User: The target is tetraacyldisaccharide 4'-kinase from a hydrothermal vent metagenome.

Target sequence: MINNGALYAGEIPSGLVPKAFINVVTNEQKPLDFFANQTCHAIAGIGHPQRFFDSLVELGVNAQNHAFADHHLFTQKDLEFEGNYPIIMTAKDCVKCKDFATQQMWYLQVDADLSDDFLTKLTNKL

Starting minibinder: QRSIDAILALIRRLGRPALRLPFRDGSYLYIRRDGEFYYYDSRRKRRSASRSVIAAYLYDWEEEQ

The two are predicted to dock like this:
């Protein structure tokens, strides 16, 4: 039980806190357990897609996962999956897909637990 | 949400019209003092970004520092 590799919660980015699922078209908000026990698709075109998919598993989401390359240029065809099931994506990938969003599409809204010196780092870039 | 408000307050306190947060891949987040957010990918395509998605970008930016 110590160090349960595929399920070790410590491997989820500790600075990102799930808040809700948001519909990309309607902005409807659903609680974090809403997609538990539902057939879903999940997509990620970010640097660490497995981190996102693991986060969904921790929320009880049983999705078919579709990983894309970082900076992938999403098209409508990339999101054409069988069935009329929800498609769950990262907040950042949602921004990339806005031009062809449908009501099947939801993103996981997160908050960031930024470090105590975040504003100092930000000020240094000014 | 509080992080975003703190950033906007900082921009306004500094008298700047905006703040640009560059990422290692050449993309950047552009934060205007009026609360508008834009993401420019590595090929400079601009996309509007709402407050509801900005936290993920801020986290990624801090991770690169």
């Amino acid at each position: 039980m110590i160090n349960n590799g595929a399920l070790y919660a410590g491997e989820i980015p500790s600075g990102l806190v799930p808040k809700a699922f948001i519909n990309v078209v309607t902005n409807e908000q659903k609680p974090l357990d809403f997609f538990a026990n539902q057939t879903c698709h999940a997509i990620a075109g970010i640097g660490h897609p497995q981190r996102f998919f693991d986060s969904l598993v921790e929320l009880g989401v049983n999705a078919q996962n579709h990983a894309f390359a970082d900076h992938h240029l999403f098209t409508q065809k990339d999101l054409e999956f069988e069935g009329n099931y929800p498609i769950i994506m990262t907040a950042k990938d949602c921004v990339k897909c806005k031009d062809f969003a449908t009501q099947q599409m939801w993103y996981l809204q997160v908050d960031a637990d930024l470090s105590d010196d975040f504003l100092t780092k930000l000020t240094n870039k000014l | 949400q509080r992080s975003i408000d703190a950033i906007l307050a900082l921009i306004r306190r500094l008298g700047r019209p905006a703040l640009r947060l560059p990422f290692r891949d050449g993309s950047y987040l552009y934060i205007r003092r009026d609360g508008e957010f834009y993401y420019y990918d590595s090929r400079r395509k601009r996309r509007s970004a709402s407050r509801s998605v900005i936290a993920a970008y801020l986290y990624d930016w801090e991770e690169e520092q």

Reply: All structures and outcomes here are computed, without experimental confirmation.

User: What does Q1H+L14K do? The binder's Gln1 makes a backbone hydrogen bond to target Asp111, and Leu14 grazes target Leu126.

Reply: Predicted affinity holds steady, so the starting design remains the running best. His1 has no stable contact, while Lys14 and binder Leu10 replace binder Arg16 against Leu126, perhaps an even trade.

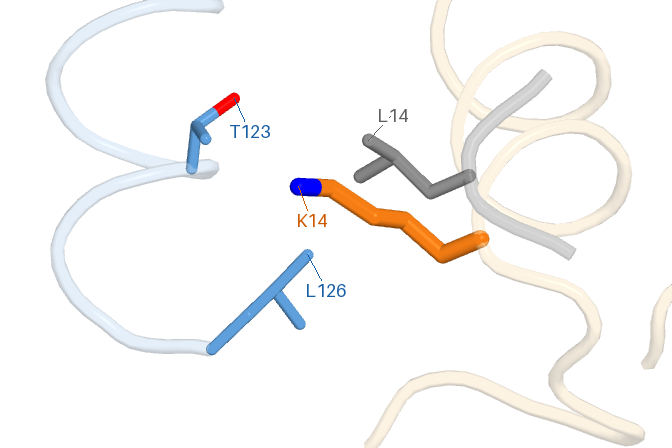
L14K near target Thr123 and Leu126, with the old side chain gray, the new one orange and the target blue. The close-ups each come from a single predicted structure, whose polar contacts are dashed; a bond that most other predictions lack is treated as absent in the text.

User: And A55V+A56I? In the second helix, Ala55 touches target Asp111 and Ala112, and Ala56 touches target Lys92.

Reply: This candidate ranks worse. Both replacements reach target Val110, but binder Arg47 leaves target Lys96 and binder Ser52 loses its hydrogen bond to target Tyr107. The added bulk may displace the helix.

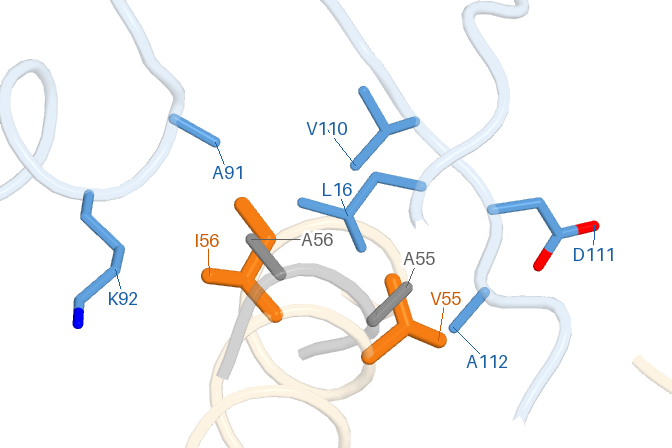
A55V+A56I beside target Lys92, Val110, Asp111 and Ala112.

User: What about R16V+Y59D? Arg16 rests on target Leu126, and Tyr59 on target Gly15 and Leu16.

Reply: Predicted affinity falls sharply. No reliable binding arrangement emerges, so contacts cannot show which mutation matters.

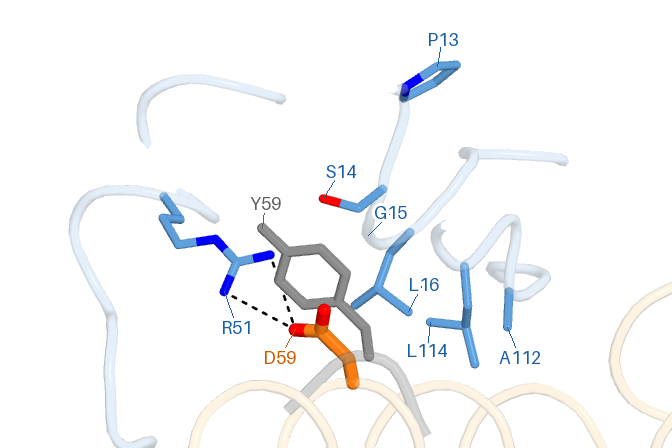
Y59D near target Gly15 and Leu16.

User: How does A6L+Q65K fare? Ala6 meets target Leu119, while Gln65 brushes target Lys121 and Lys125.

Reply: It ranks far worse, and the binder's placement is uncertain. Leucine might crowd Leu119, or the new lysine might repel the target's lysines.

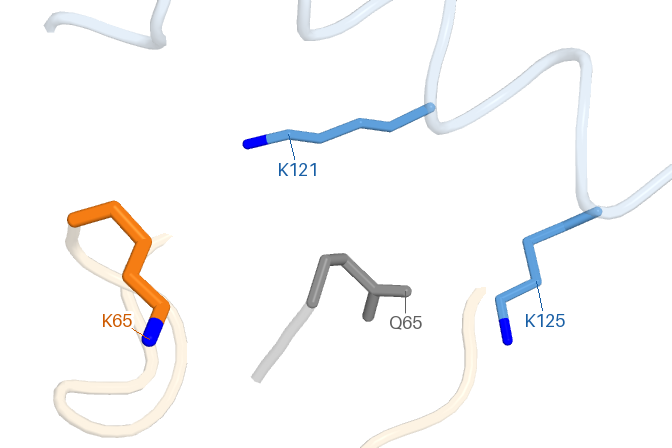
Q65K near target Lys121 and Lys125, overlaid on the earlier design's pose.

User: What happens with A49L, at a loop residue with no stable target contact?

Reply: The modelled interaction is about as strong as before. Leu49 reaches target Val95, but binder Arg47 loses target Lys96, possibly cancelling the gain.

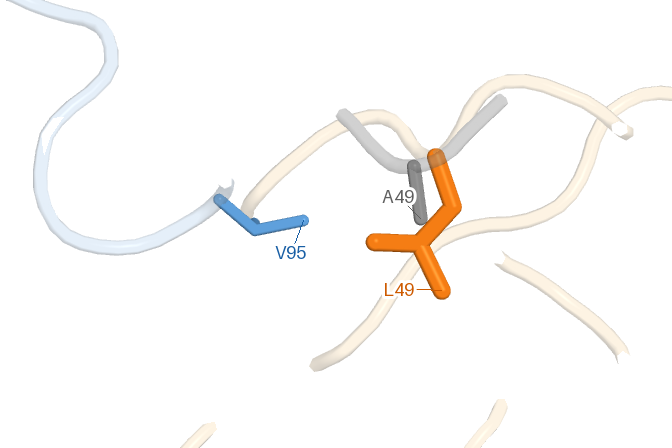
A49L beside target Val95.

User: And W61S+E62D? Trp61 lies against target Phe118, Lys121, Leu122 and Lys125. Glu62 touches target Leu114 and Phe118, hydrogen-bonds to Ser115 and pairs with Lys121, close to the like-charged Asp117.

Reply: Predicted affinity decreases steeply, with no dependable pose. Losing tryptophan's broad surface is a plausible cause, though the mutations are not separated here.

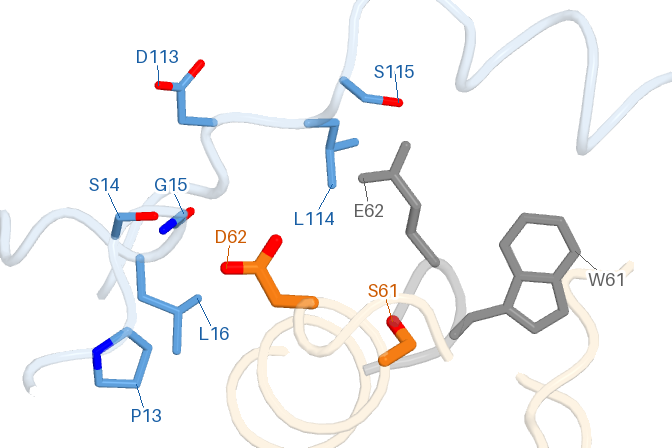
W61S+E62D overlaid on the earlier design's pose, with target Leu114 and Ser115.

User: What about V53I+W61Y? Val53 sits against target Ala91, Val95 and Tyr107, and Trp61 covers the patch around target Phe118.

Reply: The modelled interaction gets much weaker, again without a trustworthy pose. Tyrosine may be too small to replace tryptophan, or isoleucine too large for its site.

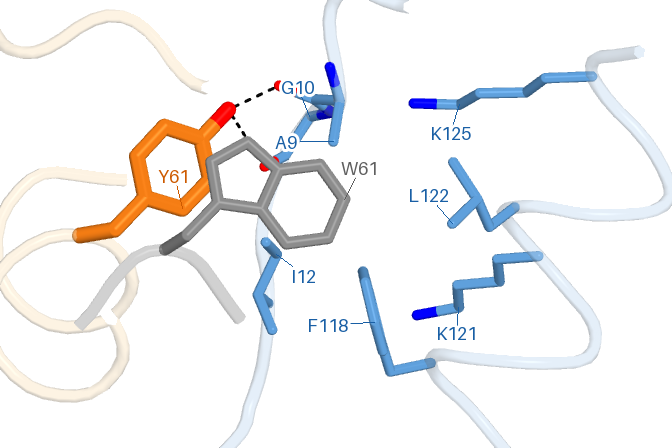
W61Y near target Phe118, Lys121, Leu122 and Lys125.

User: What does I7V do? Ile7, in the first helix, touches target Phe118 and Leu122.

Reply: Predicted affinity rises, making this the running best. Val7 keeps both partners, and binder Tyr59 gains a hydrogen bond to the backbone of target Ser14. Removing a methyl group may let the binder settle more comfortably.

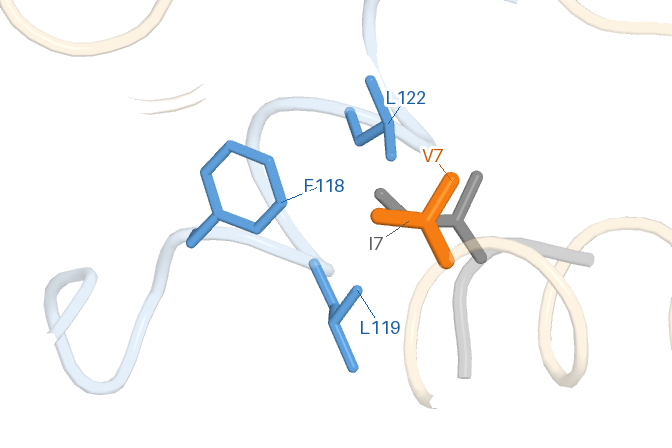
I7V against target Phe118 and Leu122.

User: And V7I+V53I? Val7 contacts target Phe118 and Leu122, and Val53 target Ala91, Val95 and Tyr107.

Reply: It ranks worse. Ile7 keeps its partners, but Ile53 loses Val95, and binder Arg43 and Arg47 lose packing on target Leu73 and Lys96. Undoing I7V could explain the drop, so Ile53's share is unclear.

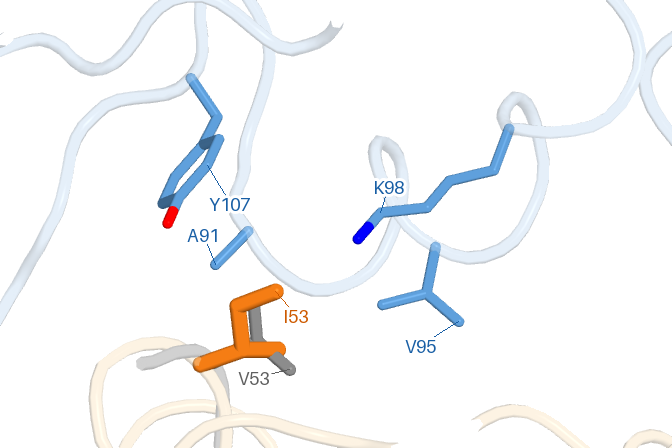
V53I among target Ala91, Val95 and Tyr107.

User: How about L58F+E62Y? Leu58 touches target Leu114 and Phe118, while Glu62 bonds to target Ser115 and Lys121.

Reply: Predicted affinity falls a long way. Phe58 keeps the same neighbors. Tyr62 hydrogen-bonds to target Asp117 but gives up the Ser115 bonds and Lys121 salt bridge, which suggests an acid suits this spot better.

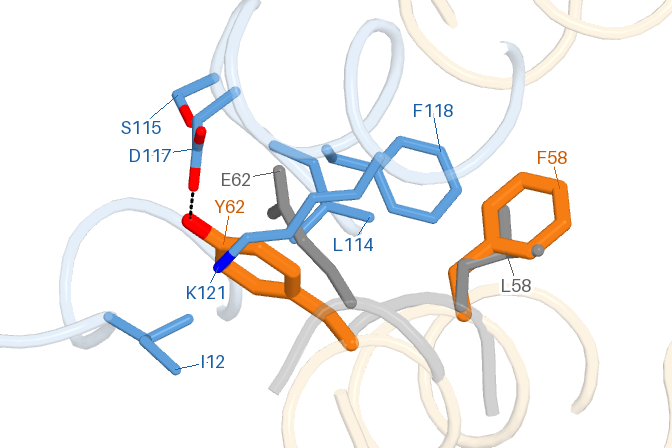
L58F+E62Y near target Leu114, Ser115, Asp117, Phe118 and Lys121.

User: What about R47Y+E62D? Arg47 lies on target Val95 and Lys96, hydrogen-bonding to the latter's backbone. Glu62 bonds to target Ser115 and Lys121, near Asp117.

Reply: The modelled interaction gets stronger, and this becomes the running best. Tyr47 keeps the packing without the hydrogen bond, and removes a positive charge beside Lys96. The shorter Asp62 keeps its bonds while avoiding Asp117. Either could help by easing repulsion, and the result points toward W61S as the earlier problem.

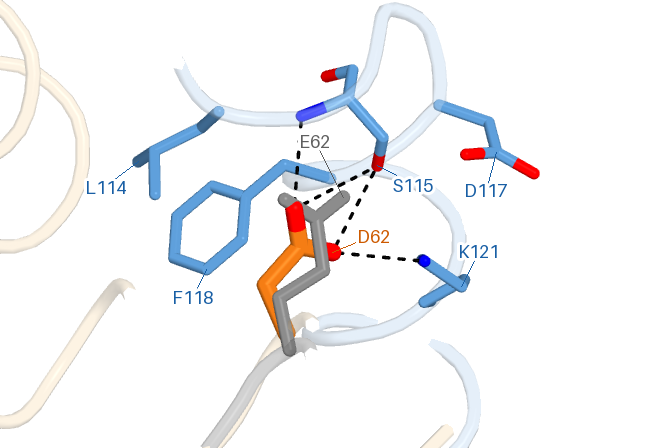
E62D with target Ser115, Asp117 and Lys121.

User: And Y47L+Q65V? Tyr47 rests on target Val95 and Lys96, and Gln65 on target Lys121.

Reply: This candidate ranks much worse. Leu47 keeps both partners and Val65 adds target Lys125, but binder Tyr57 loses Val95 and binder Leu58 loses target Phe118. The second helix may sit less well, through either mutation.

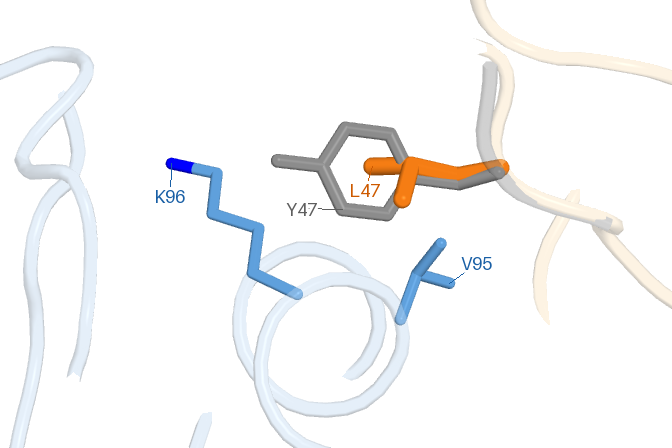
Y47L against target Val95 and Lys96.

User: What does S3M+L19I do? Ser3 touches target Leu114, and Leu19, on the first strand, touches target Leu122 and Leu126.

Reply: Predicted affinity increases, giving a new running best. Met3 spans target Leu114, Phe118 and Leu119, while Ile19 keeps the same partners. Methionine's flexible, nonpolar chain plausibly suits this hydrophobic patch, although its effect is not isolated.

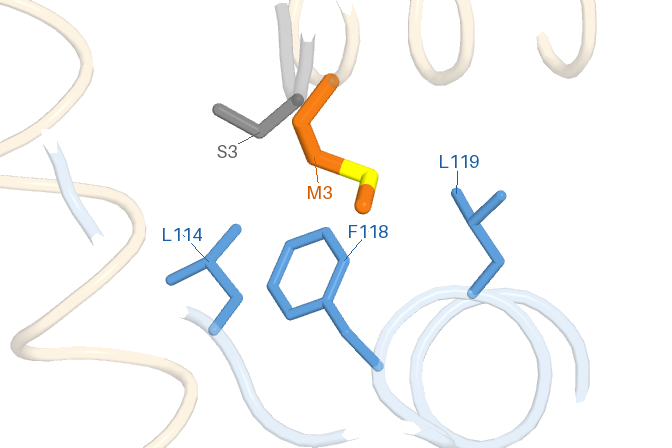
S3M beside target Leu114, Phe118 and Leu119.

User: How does A6V+L10K fare? Ala6 contacts target Leu119, and Leu10 target Leu122.

Reply: The modelled interaction gets far weaker. Val6 stays on Leu119, but Lys10 leaves Leu122 to hydrogen-bond with target Thr123. Binder Ile19 also loses Leu122, and binder Leu58 loses target Phe118. A charge probably suits this greasy surface poorly, and valine may add crowding.

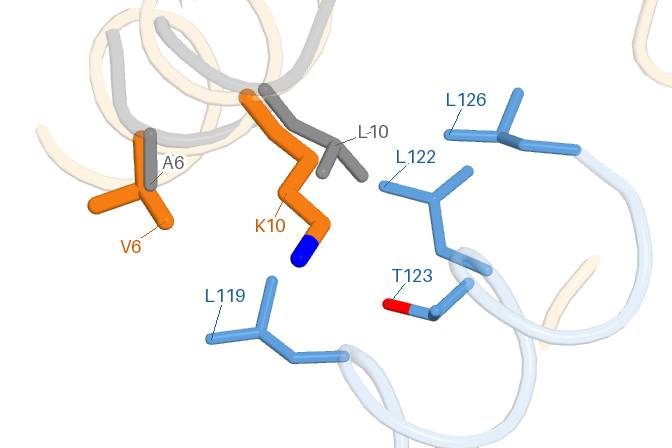
A6V+L10K near target Leu119, Leu122 and Thr123.

User: What about Y59D alone? Tyr59 now touches target Gly15, Leu16 and Ala112.

Reply: Predicted affinity is essentially unchanged, and the running best stays. Asp59 retains Leu16 and Ala112, so the ring seems dispensable here. That casts suspicion on R16V in the earlier pair, though the surrounding design has since changed.

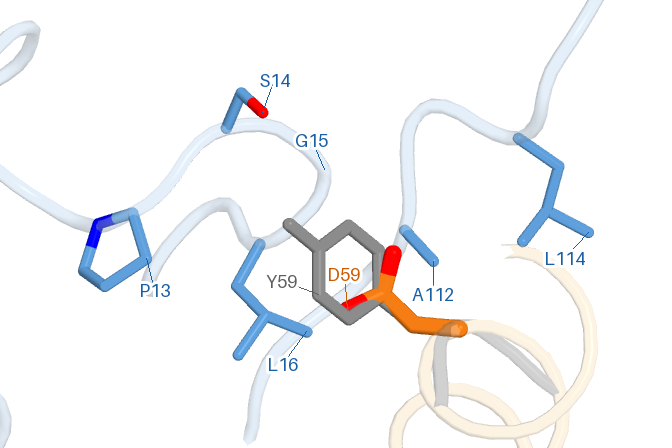
Y59D near target Gly15, Leu16 and Ala112.

User: And Q1E+L10F? Gln1 now only skims target Asp111 and Ala112, while Leu10 rests on target Leu122.

Reply: It ranks worse. Glu1 makes a backbone hydrogen bond to Asp111, and Phe10 spreads over target Leu119, Leu122, Thr123 and Leu126. However, binder Met3 and Ala6 lose Leu119, so the ring may wedge the first helix away.

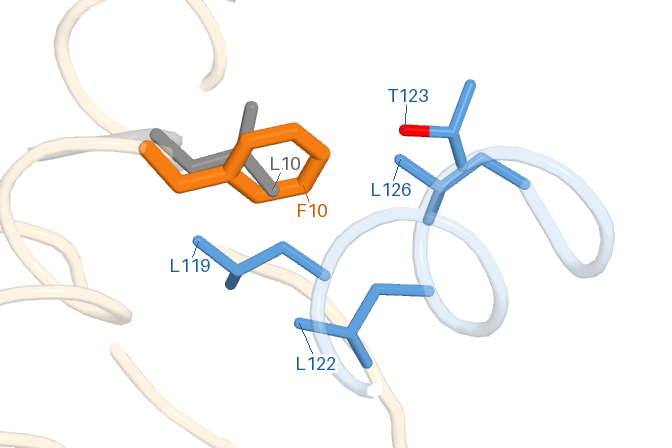
L10F among target Leu119, Leu122, Thr123 and Leu126.

User: What happens with L10H+I19L? Leu10 and Ile19 both touch target Leu122, and Ile19 also meets target Leu126.

Reply: Predicted affinity decreases. His10 only grazes target Leu119, Leu122 and Thr123, and Leu19 hardly reaches Leu122. Looser hydrophobic packing is the likely reason, with either mutation possibly contributing.

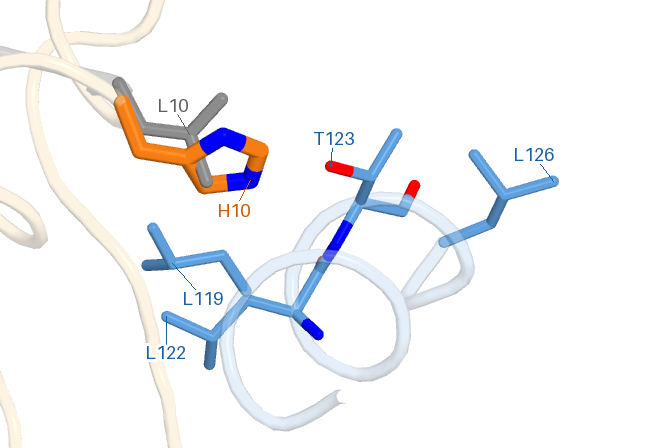
L10H near target Leu119, Leu122 and Thr123.

User: Which design is best overall, and what does this target want?

Reply: The best carries S3M+I7V+L19I+R47Y+E62D and ranks far better than the start, with a confidently predicted interface.

Final sequence: QRMIDAVLALIRRLGRPAIRLPFRDGSYLYIRRDGEFYYYDSRRKRYSASRSVIAAYLYDWDEEQ

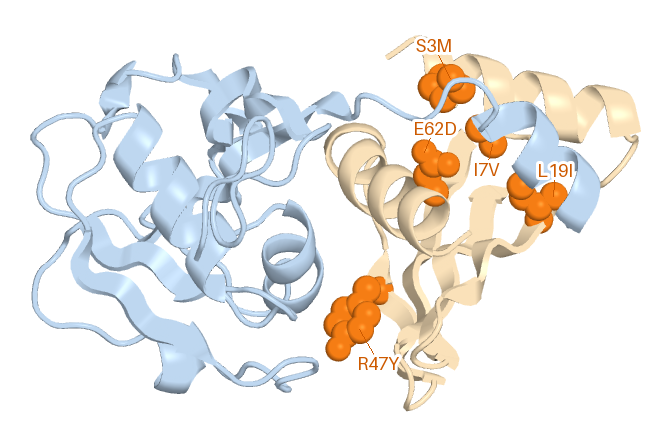
The final complex, with the target pale blue, the binder pale orange and the changed side chains as orange spheres.

The predictions favor closely fitted hydrophobic side chains over target Leu114, Phe118, Leu119, Leu122 and Leu126, supplied by binder Met3, Ala6, Val7, Leu10, Ile19, Leu21, Leu58 and Trp61. Beside them, they favor a short acid at binder position 62, reaching target Ser115 and Lys121 while avoiding Asp117.

Around target Val95 and Lys96, they favor binder Val53 and Tyr47. Binder Asp60 pairs with target Lys92, and binder Ser52 and Asp25 hydrogen-bond to target Tyr107 and His71, though these binder residues are never varied. Binder positions 49 and 59 appear tolerant.

The predictions disfavor extra bulk at binder positions 6, 7, 55 and 56, charged or aromatic replacements for Leu10, and smaller residues in place of Trp61. Most of that evidence comes from paired mutations, and I7V is the only gain traced to a single change.